A tryptophan on a beta strand, with a second tryptophan nearby and charged side chains around it, marks the site examined here on a KTSC domain-containing protein from Sphingobium sp. SCG-1. The binder is an antibody Fv. All structures are predicted, and every effect described is calculated from them rather than measured.

Target sequence: MRQCRLTSSMLERAGYEEPSRTLWLWFEGGEKYAYQNVPADVFNALCHAESAGTFFNDYIKDRYDFTRDPARRRFGP

Starting design: VH: EVQLVESGGGLVRPGRSLRLSCTVSGFTFSKHSMSWVRQAPGKGLEWISFIGKGDRSGTKEYAASVKGRFTISRDDSKNIAYLQMNSLKTEDTAVYYCTRKGRLKIGPYYQSATDVWGQGTTVTVSS VL: DIQMTQSPSSLSASVGDRVTITCRTSQDVKFDLAWYQQKPGKAPKLLIFDADNLYTGVPSRFSGSGSGTVFTLTISSLQPEDFAAYYCQQEFIFPWTFGQGTRLEIK

Predicted complex (target, then binder):
């Protein structure tokens, strides 16, 4: 897995699993999110972004399906 | 000085309820996620619950062994984290620690880590 | 759930010895691995976070290494105050899990 540390008040680290096209994001406070079907170019751009938090909000947050730290169940009984 | 002080432990019968408190001082509580970890007599450590920091305190996680019976919560205005323990079983007998996620520096970066533990409070569940 | 196996489970050593404790995980935990020291009747204390970063105030004789599924804690020159139990913990995926512990005793 490729990874980079981020200088952001929100994001601490990003990791990318190329075979599964999975973007892992480590959030401040201990939560992790796995974003699905993310192009490698998006991971590379995040790692070089001047503001990783702004990049996340603009290009990742509402664009890709995700699971919060796989333990979280989907809605419903 | 950063401190976490657990209270509310005691001897209770199976099926009863108990509420643990973790009173914090020496830091801005609302900026830190919290967990509970327990240790049964002579056994290892077991993480049992997590609650997100203030703006994410709706995020809660539980170990399978306690899910549905225990509820984590926090009151940032009082600097207290709570663990409500319902339907207690003998296997819940343990020392209960509260822990915080600190934000630790690595060069120009920061990493969240479980950096501070309370001294623990003992819960004994027996007939 | 991610299983964490420490080796050895117990160890006898002398002051001045170099000691290595290994933690193996059943799944890749990236770098989200911490090491704790626990003395009898006391709460655990953080030693190493994020696999290889020394916590503030921990003596430099402690070091961590590894990533993925194999991690080590090393004490380069054992001191009398280092006789304790040691635990690894992963914080990558809930439920967060601990190793079974390693008891380090004076020979």
């Amino acid at each position: 897995m490729r990874q980079c540390r981020l200088t952001s008040s929100m994001l601490e680290r990003a990791g990318y699993e190329e075979p599964s096209r999975t973007l892992w994001l480590w959030f401040e406070g201990g939560e992790k999110y796995a974003y699905q079907n993310v192009p490698a170019d998006v991971f590379n751009a995040l790692c070089h972004a001047e503001s990783a938090g702004t990049f996340f909000n603009d290009y990742i947050k509402d664009r890709y399906d995700f699971t919060r730290d796989p333990a979280r169940r989907r809605f419903g009984p | 000085e950063v401190q976490l002080v657990e209270s509310g432990g005691g001897l209770v019968r199976p099926g009863r309820s108990l509420r643990l408190s973790c009173t914090v001082s020496g830091f801005t509580f609302s900026k830190h996620s919290m967990s509970w970890v327990r240790q049964a007599p002579g056994k290892g450590l077991e993480w049992i619950s997590f609650i997100g920091k203030g703006d994410r305190s709706g995020t809660k996680e539980y170990a399978a062994s306690v899910k549905g019976r225990f509820t984590i919560s926090r009151d940032d205005s009082k600097n207290i984290a709570y663990l409500q323990m319902n339907s207690l079983k003998t296997e819940d007998t343990a020392v209960y620690y509260c822990t915080r996620k600190g934000r630790l520096k690595i060069g120009p970066y920061y990493q969240s880590a479980t950096d501070v533990w309370g001294q623990g409070t003992t819960v004994t569940v027996s007939s | 759930d991610i299983q964490m196996t420490q080796s050895p489970s117990s160890l006898s050593a002398s002051v001045g010895d170099r000691v290595t404790i290994t933690c193996r995980t059943s799944q890749d935990v990236k770098f989200d691995l911490a090491w704790y020291q626990q003395k009898p009747g006391k709460a655990p204390k953080l030693l190493i976070f994020d696999a290889d970063n020394l916590y503030t105030g921990v003596p430099s004789r402690f070091s961590g290494s590894g990533s993925g599924t194999v991690f080590t804690l090393t004490i380069s020159s054992l001191q009398p105050e280092d006789f304790a139990a040691y635990y690894c913990q992963q914080e990558f995926i809930f439920p967060w899990t601990f190793g079974q512990g390693t008891r380090l005793e004076i020979k």

Numbering runs sequentially along each chain, not by an antibody scheme. Binder residues are labelled heavy or light, and unlabelled residues belong to the target. Initially, the heavy chain meets Arg5 to Ser8, Glu12 and Glu28 to Glu31, while the light chain covers Arg13, Trp24, Trp26 and Lys32. Each trial is compared with the baseline, the best design so far.

Trial 1 swaps heavy serine 33 to alanine (CDR-H1) and heavy lysine 101 to arginine (CDR-H3). The serine hydrogen-bonds to the Gly29 backbone, and the lysine grazes Gly29 and Gly30. The design ranks about the same, and neither swap is kept. The alanine gives up the backbone bond while the arginine gains one, so the changes may cancel.

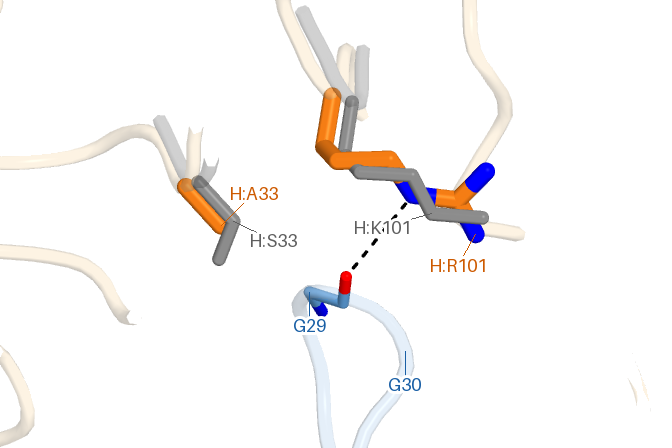
Heavy lysine 101 to arginine and serine 33 to alanine near Gly29 and Gly30, with old side chains gray, new ones orange and target residues blue. The close-ups each come from a single predicted structure, whose polar contacts are dashed; the description keeps to bonds found in a majority of the models.

Trial 2 swaps heavy serine 112 to aspartate (CDR-H3) and light phenylalanine 31 to glutamate (CDR-L1). The serine hydrogen-bonds to Glu12 and the Gly29 backbone, and the phenylalanine lies against Gln3 and Arg13. The modelled interaction gets weaker. Although light Glu31 pairs with Arg13, heavy Asp112 puts a negative charge beside Glu12, and repulsion may outweigh the gain.

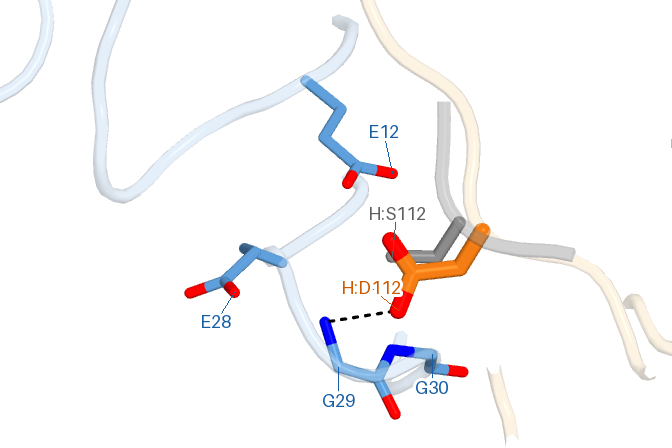
Heavy serine 112 to aspartate, with Glu12, Glu28, Gly29 and Gly30.

Trial 3 combines heavy serine 33 to alanine, light phenylalanine 31 to isoleucine and light isoleucine 93 to glycine (CDR-L3). The old residues contact Gly29, Gln3 and Arg13, and, marginally, Asp69, respectively. This design ranks better and becomes the baseline. Heavy Ala33 rests on Gly29 and light Ile31 on Arg13, while light Asp32 gains a salt bridge to Arg13 and heavy Gln111 a hydrogen bond to Glu12. Smaller side chains may let the loops settle closer, though no single swap can be credited.

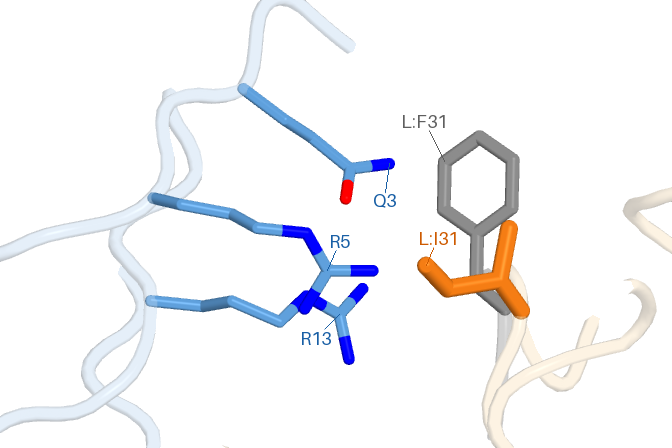
Light phenylalanine 31 to isoleucine, with Gln3, Arg5 and Arg13.

Trial 4 swaps heavy proline 108 to tryptophan (CDR-H3), light phenylalanine 92 to tryptophan and light glycine 93 to isoleucine. The phenylalanine sits against Trp24, Trp26, Lys32 and Ala71, whereas the proline only skims Thr7 and the glycine Asp69 and Ala71. The result is expected to be a much weaker binder. Light Trp92 keeps most of that packing and light Ile93 reaches Ala71, but heavy Trp108 finds no stable partner. The added bulk may shift the loops, since heavy Gln111 loses Glu12.

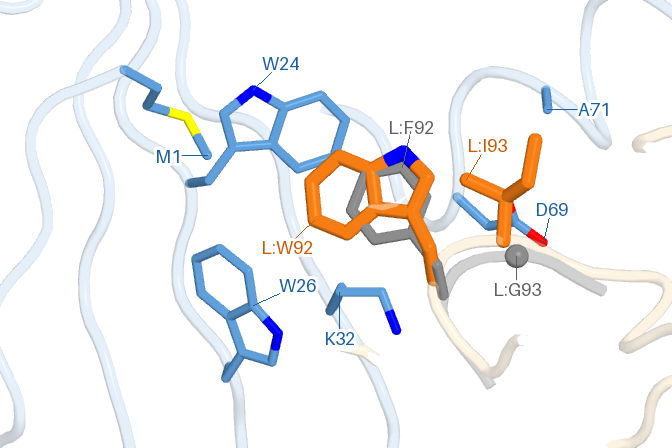
Light phenylalanine 92 to tryptophan and glycine 93 to isoleucine, with Trp24, Trp26, Lys32, Asp69 and Ala71.

Trial 5 swaps heavy lysine 101 to arginine and heavy proline 108 to lysine. The old residues make only glancing contact, with Gly29 and Gly30 and with Thr7 respectively. The pair is predicted to strengthen binding, and both enter the baseline. The arginine hydrogen-bonds to the Gly29 backbone, the new lysine lies against Thr7, and light Trp96 now meets Gly30. Longer reach probably helps, although the two contributions cannot be separated.

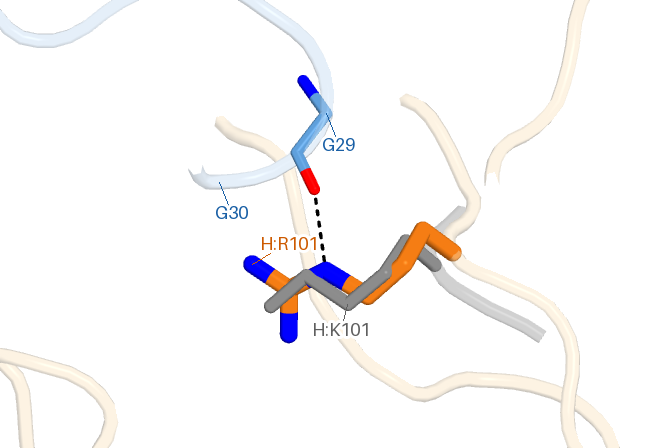
Heavy lysine 101 to arginine, with Gly29 and Gly30.

Trial 6 swaps heavy arginine 101 to tyrosine, light isoleucine 31 to phenylalanine and light phenylalanine 94 to tyrosine. These residues contact Gly29, Arg13 and Asp69, respectively. The design ranks worse. Heavy Tyr101 covers Gly29 and Gly30 without the hydrogen bond, and light Phe31 regains Gln3, but light Tyr94 loses its hold on Asp69. Heavy-chain contacts with Glu31 and Arg68 also disappear, suggesting that this side of the interface loosens.

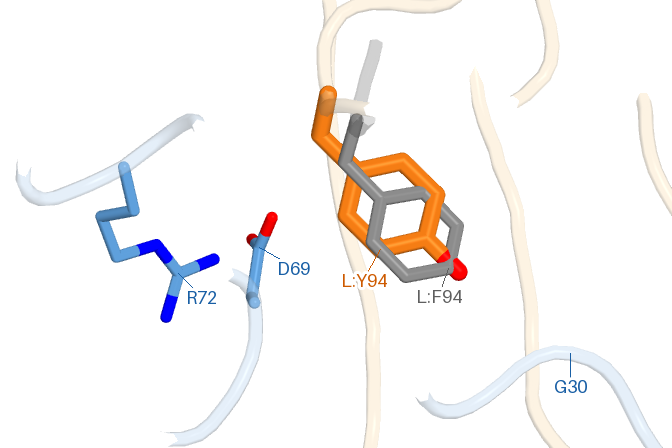
Light phenylalanine 94 to tyrosine, with Gly30, Asp69 and Arg72.

Trial 7 swaps heavy tyrosine 110 to asparagine in CDR-H3, where the ring makes little contact beyond brushing Glu12. The modelled interaction gets stronger, and the swap is carried forward. The asparagine hydrogen-bonds to the Ser8 backbone, which heavy Arg103 releases. A short amide apparently suits this exposed loop backbone better than a large, underused ring.

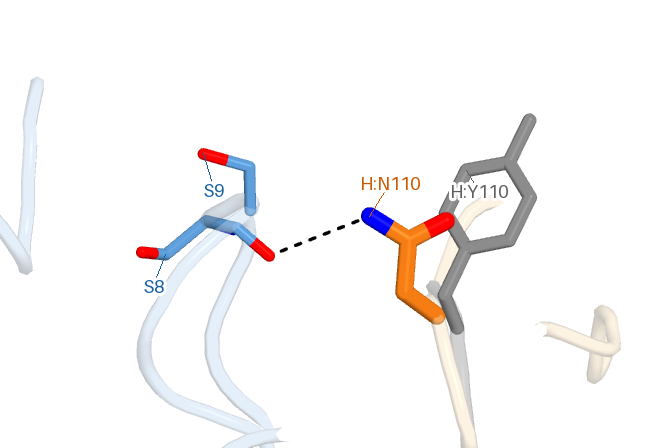
Heavy tyrosine 110 to asparagine, with Ser8 and Ser9.

Trial 8 swaps light tryptophan 96 to tyrosine in CDR-L3, where the indole rests on Gly30. This is predicted to weaken binding greatly. The tyrosine hydrogen-bonds to Lys32 and the Gly30 backbone, but the packing on Gly30 goes, as does that of heavy Phe50 and heavy Thr59 on Glu31. Glycine leaves its backbone exposed to a broad ring, and the new polar bonds seem a poor substitute for that fit.

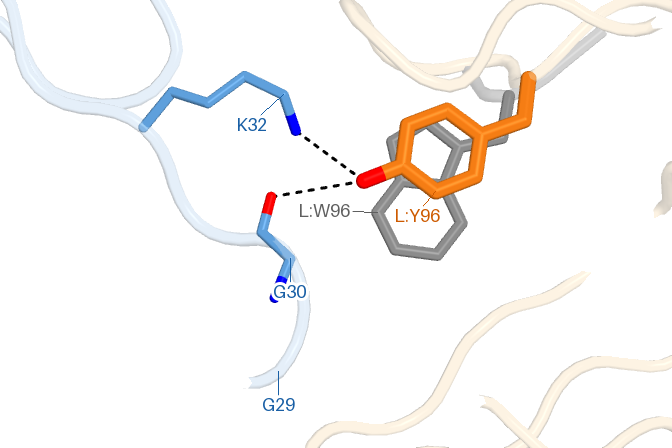
Light tryptophan 96 to tyrosine, with Gly29, Gly30 and Lys32.

Trial 9 swaps heavy lysine 108 to phenylalanine and light glutamate 91 to leucine (CDR-L3). In this baseline the lysine only grazes Thr7, and the glutamate's backbone hydrogen-bonds to Lys32. The design ranks far worse. Its placement on the target is too uncertain to assign contacts. Both swaps replace a charge with a hydrophobic group, but the cause remains unresolved.

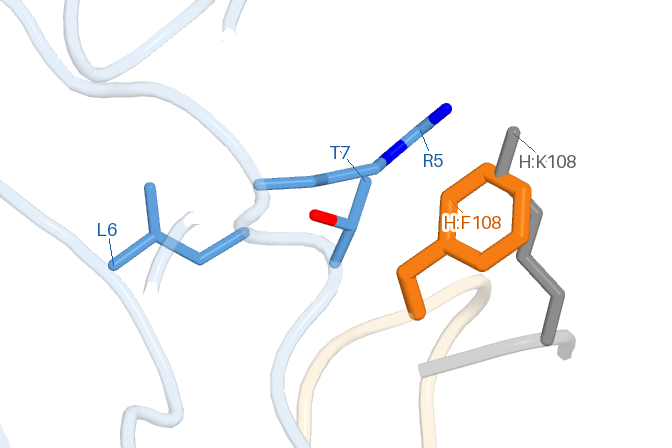
Heavy lysine 108 to phenylalanine, with Arg5, Leu6 and Thr7.

Trial 10 swaps light lysine 30 to threonine and light aspartate 32 to asparagine in CDR-L1. The lysine lies against Met1, while the aspartate pairs with Arg13 and hydrogen-bonds to Trp26. A much weaker binder is expected. Both new residues hydrogen-bond to Arg13, and the threonine retains Met1, but the salt bridge and the Trp26 bond are gone. Neutral groups probably serve Arg13 less well than this carboxylate. Heavy-chain salt bridges to Glu28 and Arg72 are also lost.

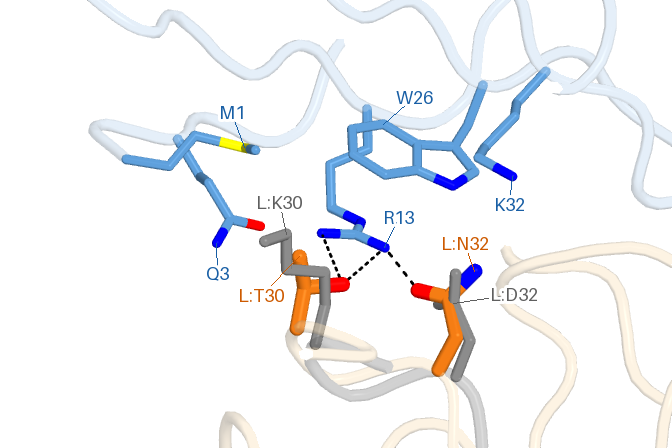
Light lysine 30 to threonine and aspartate 32 to asparagine, with Met1, Arg13, Trp26 and Lys32.

Trial 11 swaps heavy arginine 101 to alanine, heavy tyrosine 109 to tryptophan and heavy serine 112 to threonine. The arginine now rests on Gly29, the tyrosine lies on Arg5 and Leu6, and the serine links Glu12 to Gly29. The modelled interaction gets much weaker. The tryptophan and threonine preserve their predecessors' contacts, but the alanine no longer holds the target. Lost bonds from heavy Asn110 to Ser8 and heavy Gln111 to Glu12 suggest that CDR-H3 shifts as a whole.

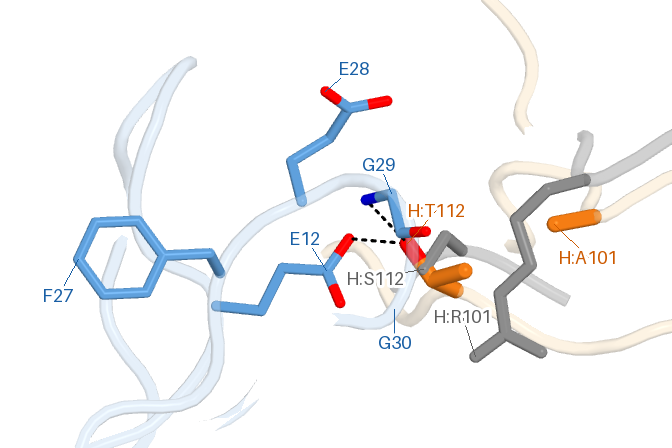
Heavy serine 112 to threonine and arginine 101 to alanine, with Glu12, Glu28, Gly29 and Gly30.

Trial 12 swaps heavy tyrosine 109 to arginine, heavy glutamine 111 to phenylalanine and light phenylalanine 94 to proline. The tyrosine covers Arg5 and Leu6, the glutamine hydrogen-bonds to Arg5 and Glu12, and the phenylalanine holds Asp69 through packing and a backbone bond. The combination ranks far worse, with no reliable binding position. Possible causes include a positive charge near Arg5, the lost amide, and proline's inability to donate a backbone hydrogen bond.

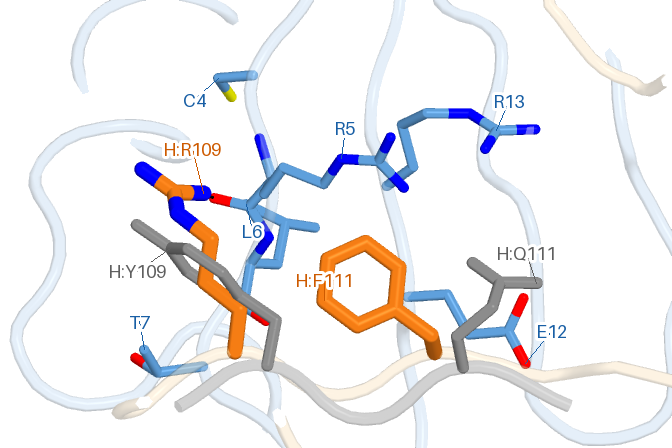
Heavy tyrosine 109 to arginine and glutamine 111 to phenylalanine, with Arg5, Leu6, Thr7, Glu12 and Arg13.

Trial 13 swaps heavy lysine 53 to valine (CDR-H2) and heavy arginine 103 to glycine (CDR-H3). Both old residues form salt bridges with Glu28. Together the swaps are predicted to weaken binding sharply. The valine still touches Glu28, but the glycine makes no lasting contact. Leaving this acid without either positive partner is the likely cost.

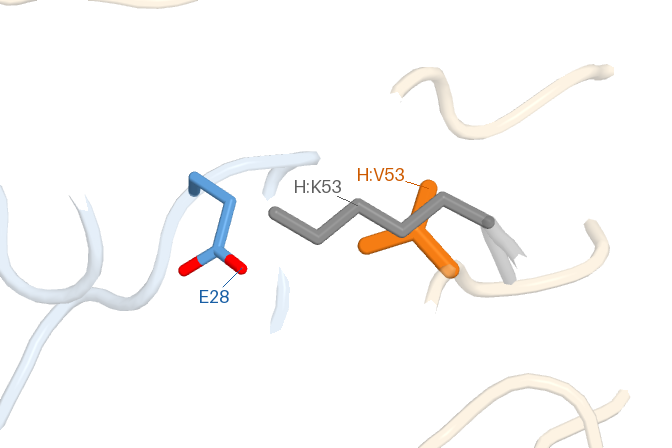
Heavy lysine 53 to valine, with Glu28.

Trial 14 swaps heavy threonine 59 to proline (CDR-H2), heavy tyrosine 109 to phenylalanine and heavy glutamine 111 to glutamate. The threonine hydrogen-bonds to Glu31, the tyrosine lies on Arg5 and Leu6, and the glutamine bridges Arg5 and Glu12. The design ranks far worse, and the complex cannot be modelled with confidence. Proline removes the hydroxyl that serves Glu31 and may distort the backbone, but any of the swaps could contribute.

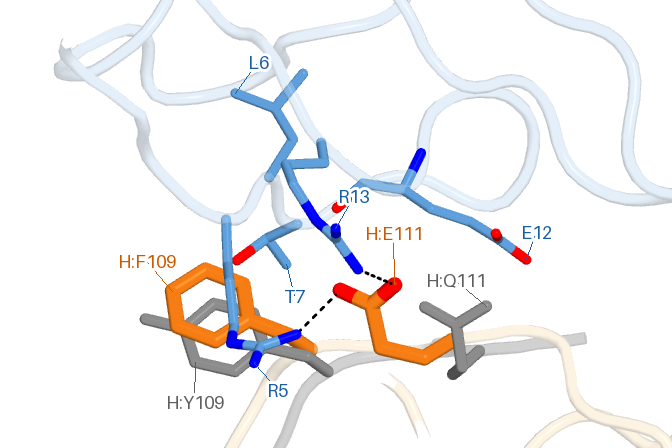
Heavy glutamine 111 to glutamate and tyrosine 109 to phenylalanine, with Arg5, Leu6, Thr7, Glu12 and Arg13.

Trial 15 swaps heavy asparagine 110 to arginine and light isoleucine 31 to aspartate. The asparagine bonds to the Ser8 backbone, and the isoleucine leans on Arg13. The result is expected to be a weaker binder. The arginine only skims Ser8, Ser9 and Glu12, and the aspartate hardly reaches Arg13. Neither forms a salt bridge, so nominally complementary charges appear to replace close contacts with loose ones.

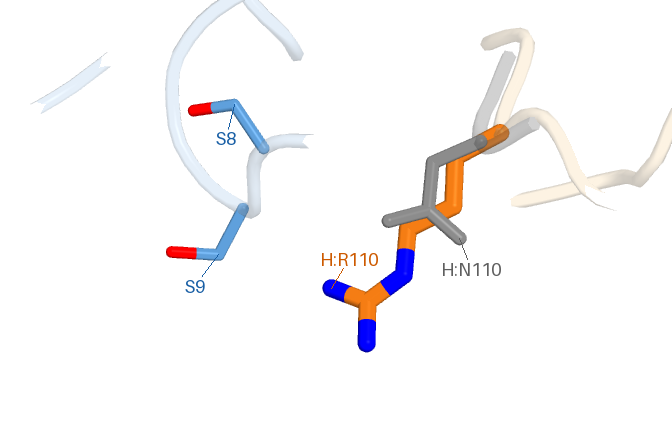
Heavy asparagine 110 to arginine, with Ser8 and Ser9.

Trial 16 swaps only heavy tyrosine 109 to valine, replacing the ring that lies on Arg5 and Leu6. The modelled interaction gets far weaker. The valine touches Arg5 and Thr7 but not Leu6, and heavy Asn110 loses its bond to Ser8. The tyrosine may both cover this stretch and position its neighbour. Aromatic replacements also rank far worse, but only in combination with other swaps, so whether tyrosine itself is required remains open.

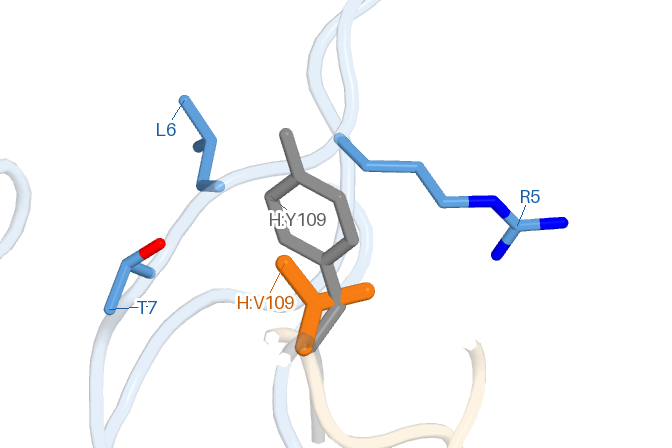
Heavy tyrosine 109 to valine, with Arg5, Leu6 and Thr7.

Trial 17 isolates heavy glutamine 111 to glutamate, where the amide hydrogen-bonds to Arg5 and Glu12. The design ranks worse. The glutamate gains salt bridges to Arg5 and Arg13 but sits close to Glu12, and heavy Asn110 again loses Ser8. A neutral amide, which both donates and accepts hydrogen bonds, probably fits better between opposite charges.

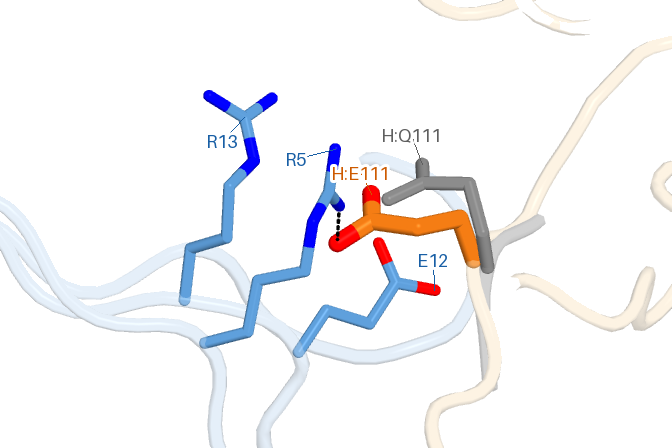
Heavy glutamine 111 to glutamate, with Arg5, Glu12 and Arg13.

The best design is the baseline reached in trial 7. It carries heavy Ala33, Arg101, Lys108 and Asn110 with light Ile31 and Gly93. It ranks far better than the starting design, and its interface is predicted with confidence.

Final design: VH: EVQLVESGGGLVRPGRSLRLSCTVSGFTFSKHAMSWVRQAPGKGLEWISFIGKGDRSGTKEYAASVKGRFTISRDDSKNIAYLQMNSLKTEDTAVYYCTRRGRLKIGKYNQSATDVWGQGTTVTVSS VL: DIQMTQSPSSLSASVGDRVTITCRTSQDVKIDLAWYQQKPGKAPKLLIFDADNLYTGVPSRFSGSGSGTVFTLTISSLQPEDFAAYYCQQEFGFPWTFGQGTRLEIK

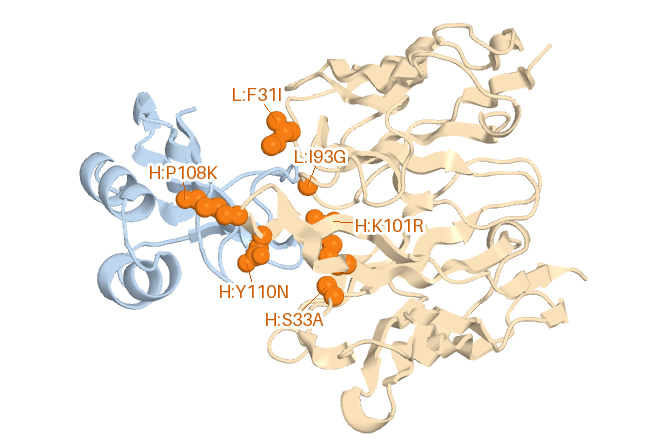
The final complex, with the target pale blue, the binder pale orange and side chains that differ from the start shown as orange spheres.

For this target, the predictions favor broad rings on exposed surfaces and small neutral polar groups among mixed charges. Single swaps give the clearest support: heavy Tyr109 on Arg5 and Leu6, light Trp96 on Gly30, heavy Asn110 at the Ser8 backbone, and heavy Gln111 between Arg5 and Glu12.

Combined swaps, which are less conclusive, favor positive charges at heavy 53 and 103 for Glu28, and a carboxylate at light 32 for Arg13 and Trp26. They also support hydroxyls at heavy 59 for Glu31 and heavy 112 for Glu12, arginine at heavy 101 over Gly29, and phenylalanines at light 92 and 94 against the tryptophan pair and Asp69. Isoleucine at light 31 and glycine at light 93 appear to suit their surroundings.

The predictions argue against acids beside Glu12, smaller side chains at heavy 109 or light 96 and, more tentatively, aromatics at heavy 108 or prolines at heavy 59 and light 94. A new hydrogen bond or salt bridge is not in itself expected to strengthen binding if it displaces close packing or brings like charges together.